Shaping a minibinder against RsfS

The target was RsfS, the ribosomal silencing factor, from Campylobacterota. Its binding site spanned helices, strands and loops, and mixed aromatic and aliphatic side chains with charged ones.

Target sequence: MQERIDNIVKILDDKKADFIETFDMQNKDYFVKFVVIATTMGERHALSLLDDLKTNLKNKGEEFLNIESSEEWTAIDLGDILIHLMSENYRQKYNIEDFLKTLNKDNKF

Starting binder, 75 residues: SKKEEKEFKGNKENQDMLKKIYNKLNKIQRGESDIPLTKEEIELAKKARSLQGEEANLIARLVSIMLLRYLKSLQ

Backbone model:
Amino acid sequence: MQERIDNIVKILDDKKADFIETFDMQNKDYFVKFVVIATTMGERHALSLLDDLKTNLKNKGEEFLNIESSEEWTAIDLGDILIHLMSENYRQKYNIEDFLKTLNKDNKF
Amino acid sequence: SKKEEKEFKGNKENQDMLKKIYNKLNKIQRGESDIPLTKEEIELAKKARSLQGEEANLIARLVSIMLLRYLKSLQ
Repeated sequence: MQERIDNIVKILDDKKADFIETFDMQNKDYFVKFVVIATTMGERHALSLLDDLKTNLKNKGEEFLNIESSEEWTAIDLGDILIHLMSENYRQKYNIEDFLKTLNKDNKF
Repeated sequence: SKKEEKEFKGNKENQDMLKKIYNKLNKIQRGESDIPLTKEEIELAKKARSLQGEEANLIARLVSIMLLRYLKSLQ
């Protein structure tokens, strides 16, 4: 797992994504084991990051189960890892970090 | 339509139902429940997924991701 997370973080960092954070959800009631969040400068930057992730991670055996993309939010489902690429505005607005940090063993909204 | 999306997101009953669907799907995906979604829950989650557009909602995004997995598992 840590090697897979390190690969993702390196790809994002090499391509200048900001505020890259990783969350270990293994001890929490959540449907994925790890979450990676990064801030993007725009839709073109997010799509470029997505292309790099696809190319590099598929060669390493990752399976992309689903990709949901909009102008300010791209979500990438790798099965046990979920990646969020978000504009600064959307990242502040939805505050996924606080949701993940405050999640307890009984994951309830 | 943008009007339909705004009305859906502004409906408190729909948002409360999405929270319940999230909790059910999360348990199913973790292997901690085998209680299926009802037909009504599936249709609401499908509508939320199809109306994704101007403003994403965290609950709706997570439900959308898990719904795709869930529907594949029914095949």

The binder made contact mainly through its second and fourth helices and the loop before the fourth. Each step applied one or more swaps to the current lead, the best design up to that point. All structures and binding effects here were computed, and confirming them would take experiments.

Step 1, K72R, had essentially no effect on predicted binding. Lysine and arginine alike only grazed target L65 from the fourth helix, so exchanging one long, positive side chain for another probably changed little. The starting design remained the lead.

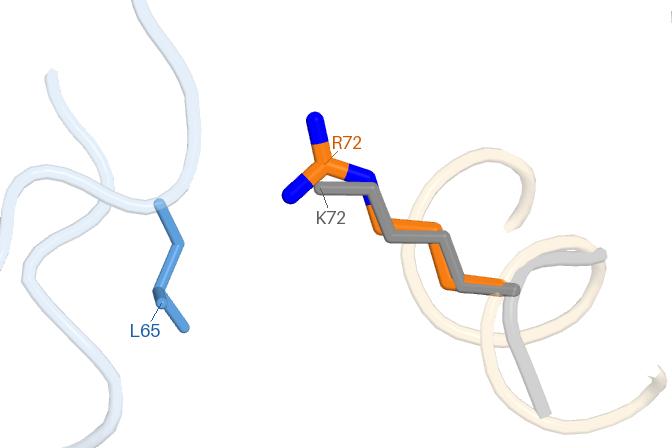
K72R beside target L65, with the old side chain in gray, the new one in orange and target residues in blue. Here and below, any dashes link polar atoms that lie close in one sampled model; the text follows the consensus of the predictions, so the two can differ.

For step 2, which combined N26W, R30E, R49E and E55V, predicted binding was far lower. Tryptophan lay against target D29, Y30 and F31 without the backbone hydrogen bonds of binder N26. The arginines' salt bridges to target D29 and E68 vanished, and binder E49 put a negative charge near that E68. Loop position 55 lost only glancing contacts. Reversing charges beside acidic residues was a plausible cause, though no swap was isolated.

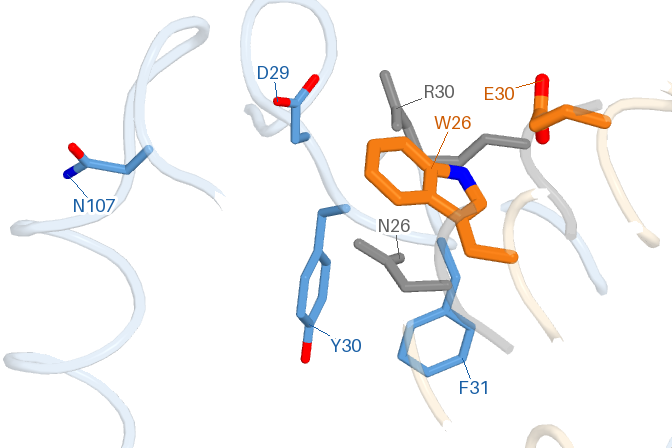
N26W and R30E near target D29, Y30 and F31.

Under step 3's Y22L, N23S, L58V and R61L, predicted binding was severely impaired. No reliable complex emerged, leaving only the old contacts as evidence. Binder Y22 and N23 had met the target's tail, N107 to F109, while L58 had touched target W73, I96 and F99, and R61 had paired with target E68. Smaller side chains may have given up too much of this at once.

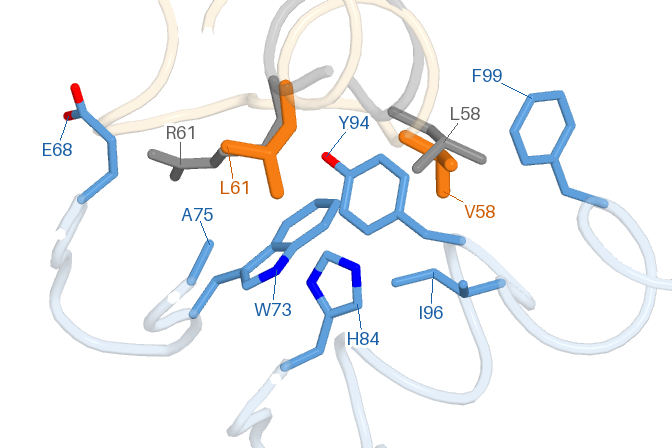
L58V and R61L among target E68, W73, I96 and F99.

In step 4, between the current lead and the I65P variant, the better predicted binder was the variant. Proline, in the fourth helix, kept isoleucine's contacts with target F31 and L82 but not D77. Binder Y22 gained target Y30 and F99, and binder L58 traded target F99 for Y94. Binder N26 stopped resting on target Y30, and R61 lost its salt bridge. Proline usually strains a helix, so the benefit may have come from this wider resettling. I65P was carried forward.

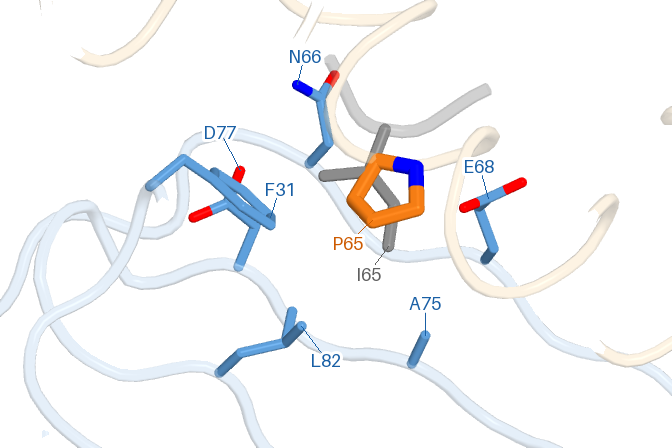
I65P facing target F31, D77 and L82.

Step 5's L62K variant was predicted to associate far less readily than the current lead. Leucine had nestled among target I96, F99 and F109. Lysine lost I96, and binder Y22 and N23 lost their respective contacts with target Y30 and F109. The likely problem was the cost of putting a charge into an oily patch.

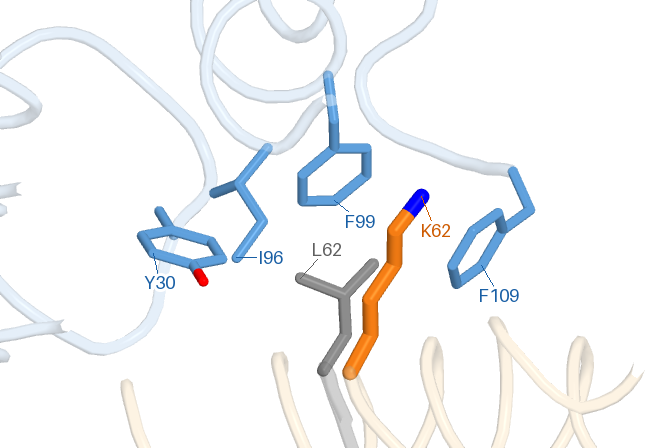
L62K among target I96, F99 and F109.

In step 6, K19Y, N26W, S64K and L68I together greatly weakened predicted binding, and the binder could not be placed with confidence. Binder N26 had hydrogen-bonded to the backbone of target D29 and F31, and binder S64 to target E68. Bulkier replacements may have disrupted these bonds, although disturbing binder K19 on target F109, or binder L68 on target N66 and E68, could also have mattered.

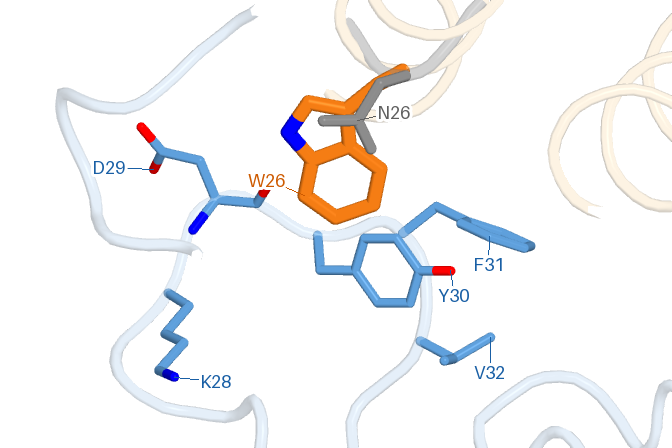
N26W near target D29, Y30 and F31, with the variant laid onto the earlier design's pose.

For K19E, R61I, L62I and P65I in step 7, computed binding was much lower. Binder E19 let go of target F109, while I61 still touched target W73. Binder I62 kept target F99 but exchanged I96 and F109 for F31, and I65 lay against target F31, A75, D77 and L82. Undoing the proline and loosening the hold on F109 were plausible causes that this step could not separate.

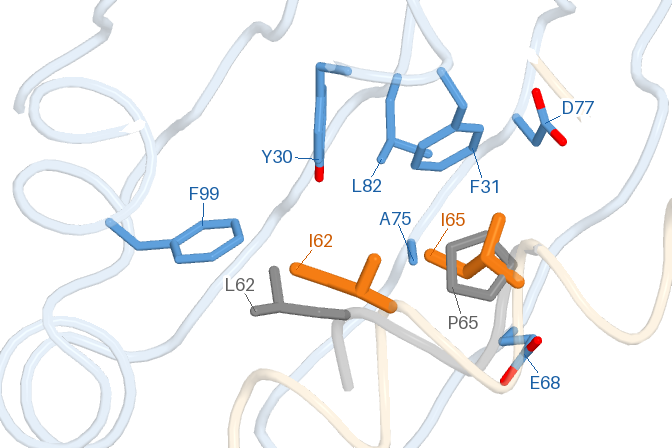
P65I and L62I near target F31, D77, L82 and F99.

Under L62F in step 8, modelled binding was badly impaired. Phenylalanine reached target I96 and F109 but not F99, and binder N23 lost its hydrogen bond to the F109 backbone. Taken with the lysine and isoleucine variants, this suggested that the patch needed leucine's shape as well as its hydrophobicity.

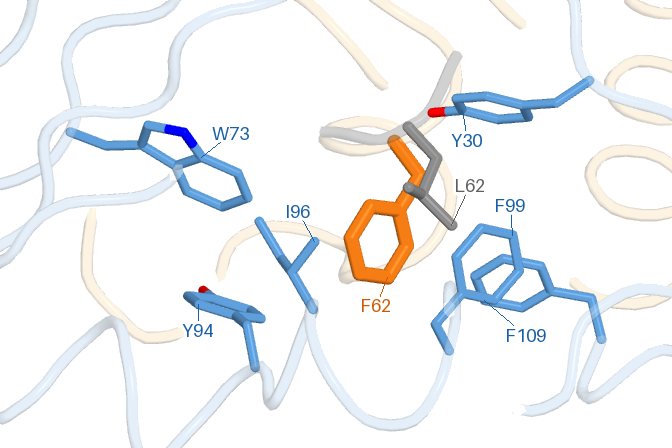
L62F among target I96, F99 and F109.

Step 9 compared the current lead with N23W, and neither was clearly the better predicted binder. Asparagine had touched target K108 and hydrogen-bonded to the F109 backbone, whereas tryptophan leaned on target N107. Either that bond was dispensable or the new contact made up for it. The swap was not kept.

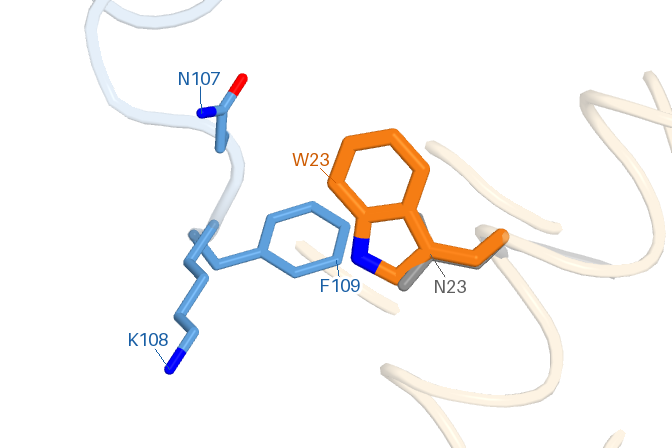
N23W beside target N107, K108 and F109.

The E55P variant of step 10 was expected to associate about as readily as the current lead. Glutamate in this loop had no lasting target contact, and proline merely brushed target Y94, so there seemed little to lose or gain. The lead was unchanged.

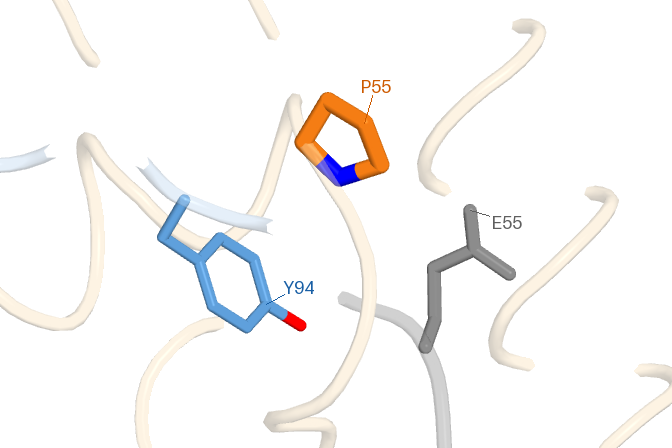
E55P near target Y94, with the old binder laid onto the new pose.

Step 11, Y22T, sharply weakened predicted binding and left no dependable model of the complex. From the second helix, tyrosine had gathered target Y30, F99 and F109 into an aromatic cluster. Threonine was presumably too short to span those rings. This lone swap also offered a possible explanation for step 3, which had removed the same tyrosine.

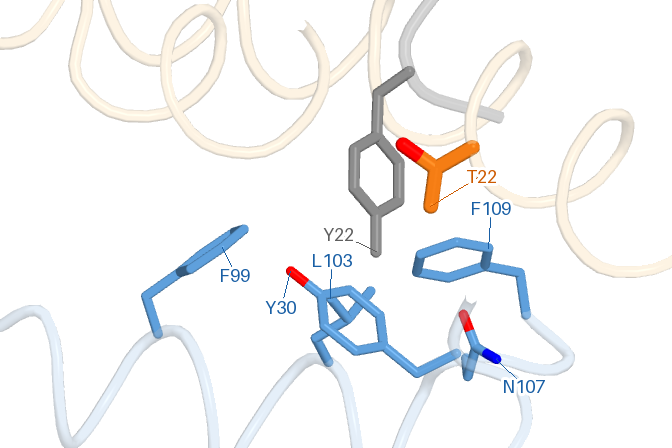
Y22T among target Y30, F99 and F109.

For step 12's N23F, K46E, R49K and K72R, predicted binding was far lower, with the binder's placement uncertain. Binder N23 and K72 had hydrogen-bonded to the backbones of target F109 and L65, respectively, and R49 had paired with target E68. Binder K46 had no regular partner. Since K72R and an aromatic residue at 23 had each been tolerated earlier, suspicion fell on the other swaps or the combination, but the contacts did not settle it.

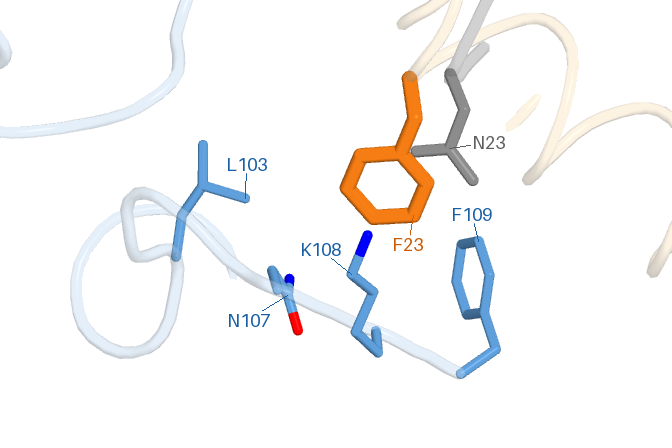
N23F near target N107, K108 and F109.

Under Q52M, E54P, N57S and R61I in step 13, predicted binding was improved. Arginine at 61 had touched target W73, whereas isoleucine also reached Y90 and Y94. In the binder's loop, previously in light contact at 52 and none to speak of at 54, M52 settled on target W73 and the P54 backbone hydrogen-bonded to target K93 and Y94. Position 57 still only skimmed Y94. Binder E55 gained a salt bridge to target K93, and S64 met target W73. Nonpolar side chains probably suited this aromatic patch, and proline may have steadied the loop, but the credit belonged to the set. All four swaps were carried forward.

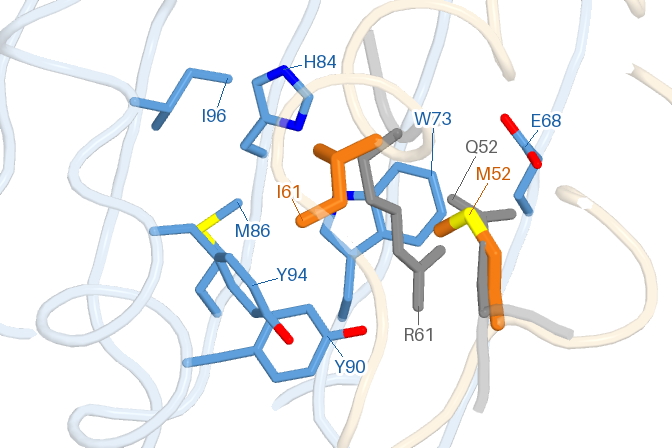
R61I and Q52M near target W73, Y90 and Y94.

In step 14, between the current lead and a variant with N26E, E55F, I61R and R69Y, the better predicted binder by far was the lead. The variant gave no trustworthy complex. It lacked the charges that had paired binder E55 with target K93 and binder R69 with target D77. It also replaced the hydrogen-bonding N26 and the nonpolar I61, so several losses may have added up.

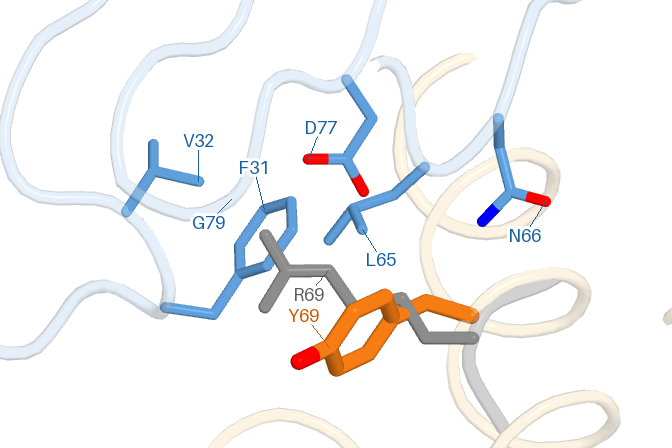
R69Y near target F31, D77 and G79, with the variant laid onto the earlier design's pose.

Step 15's Q29L variant was computed to associate about as readily as the current lead. Both side chains rested on target F31 from the second helix, suggesting that this contact did not depend on glutamine's amide. Glutamine stayed.

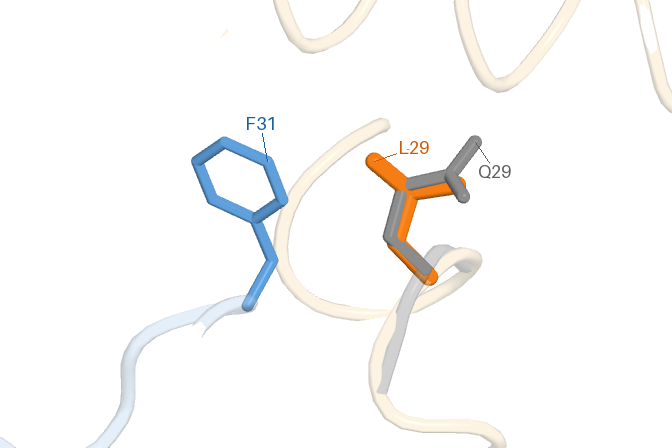
Q29L beside target F31.

Step 16, E40D, had no appreciable effect on predicted binding and was not kept. Neither acid engaged the target from its place in the third helix. Binder K27 came near the similarly charged target K108, at no evident cost.

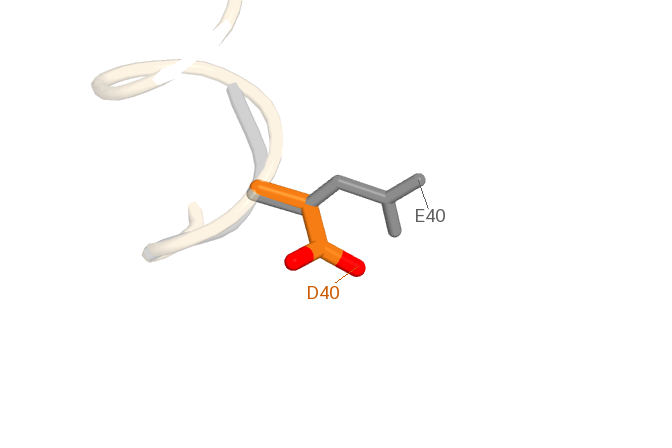
E40D, with no target residue close enough to be drawn.

For K19R, L58F, M66Q and L68K in step 17, expected binding was far lower, and no bound arrangement was convincing. Binder L58 had touched target Y94 and I96, where phenylalanine may have been too bulky. Binder M66 on target F31 and binder L68 on target N66 and E68 both gave way to polar side chains, and binder K19 on target F109 changed too. Any of these could have contributed.

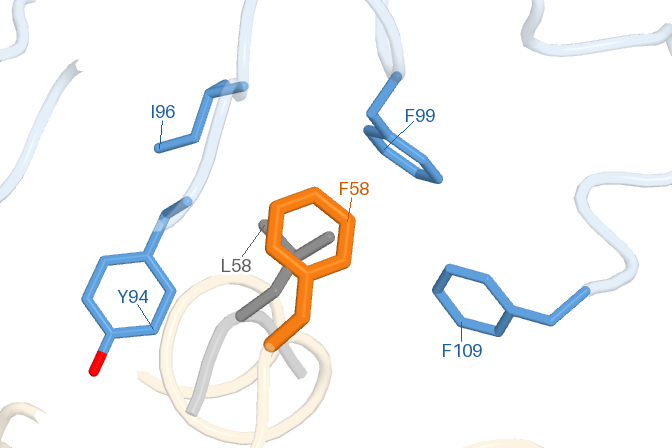
L58F among target Y94, I96, F99 and F109.

The best design overall came from step 13 and carried Q52M, E54P, N57S, R61I and I65P. It was predicted to bind far better than the start, with a confidently modelled interface.

Final sequence: SKKEEKEFKGNKENQDMLKKIYNKLNKIQRGESDIPLTKEEIELAKKARSLMGPEASLIAILVSPMLLRYLKSLQ

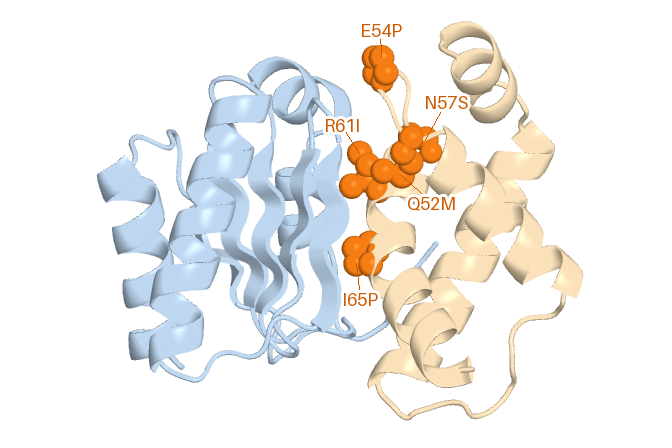
The whole final complex, with the target in pale blue, the binder in pale orange and side chains that differ from the start as orange spheres.

The predictions favored a binder that fitted the target's hydrophobic patches closely. Single swaps gave the firmest evidence: tyrosine at binder position 22 against target Y30, F99 and F109, leucine at 62 against target F99 and F109, and proline at 65 beside target F31 and L82. As a group, binder M52, P54, S57 and I61 were favored around target W73, Y90, K93 and Y94.

Combined swaps argued more tentatively for keeping binder L58 and M66 as nonpolar contacts, N26 and S64 as small hydrogen-bonding residues, and R30, R49 and R69 as positive partners for target D29, E68 and D77. Binder positions 23, 29, 40 and 72 each tolerated a lone swap, as did 55 before it gained its salt bridge. The changes to avoid, on these predictions, were shrinking binder Y22, putting a charge or an aromatic ring at 62 and, less certainly, facing the target's acidic residues with acids.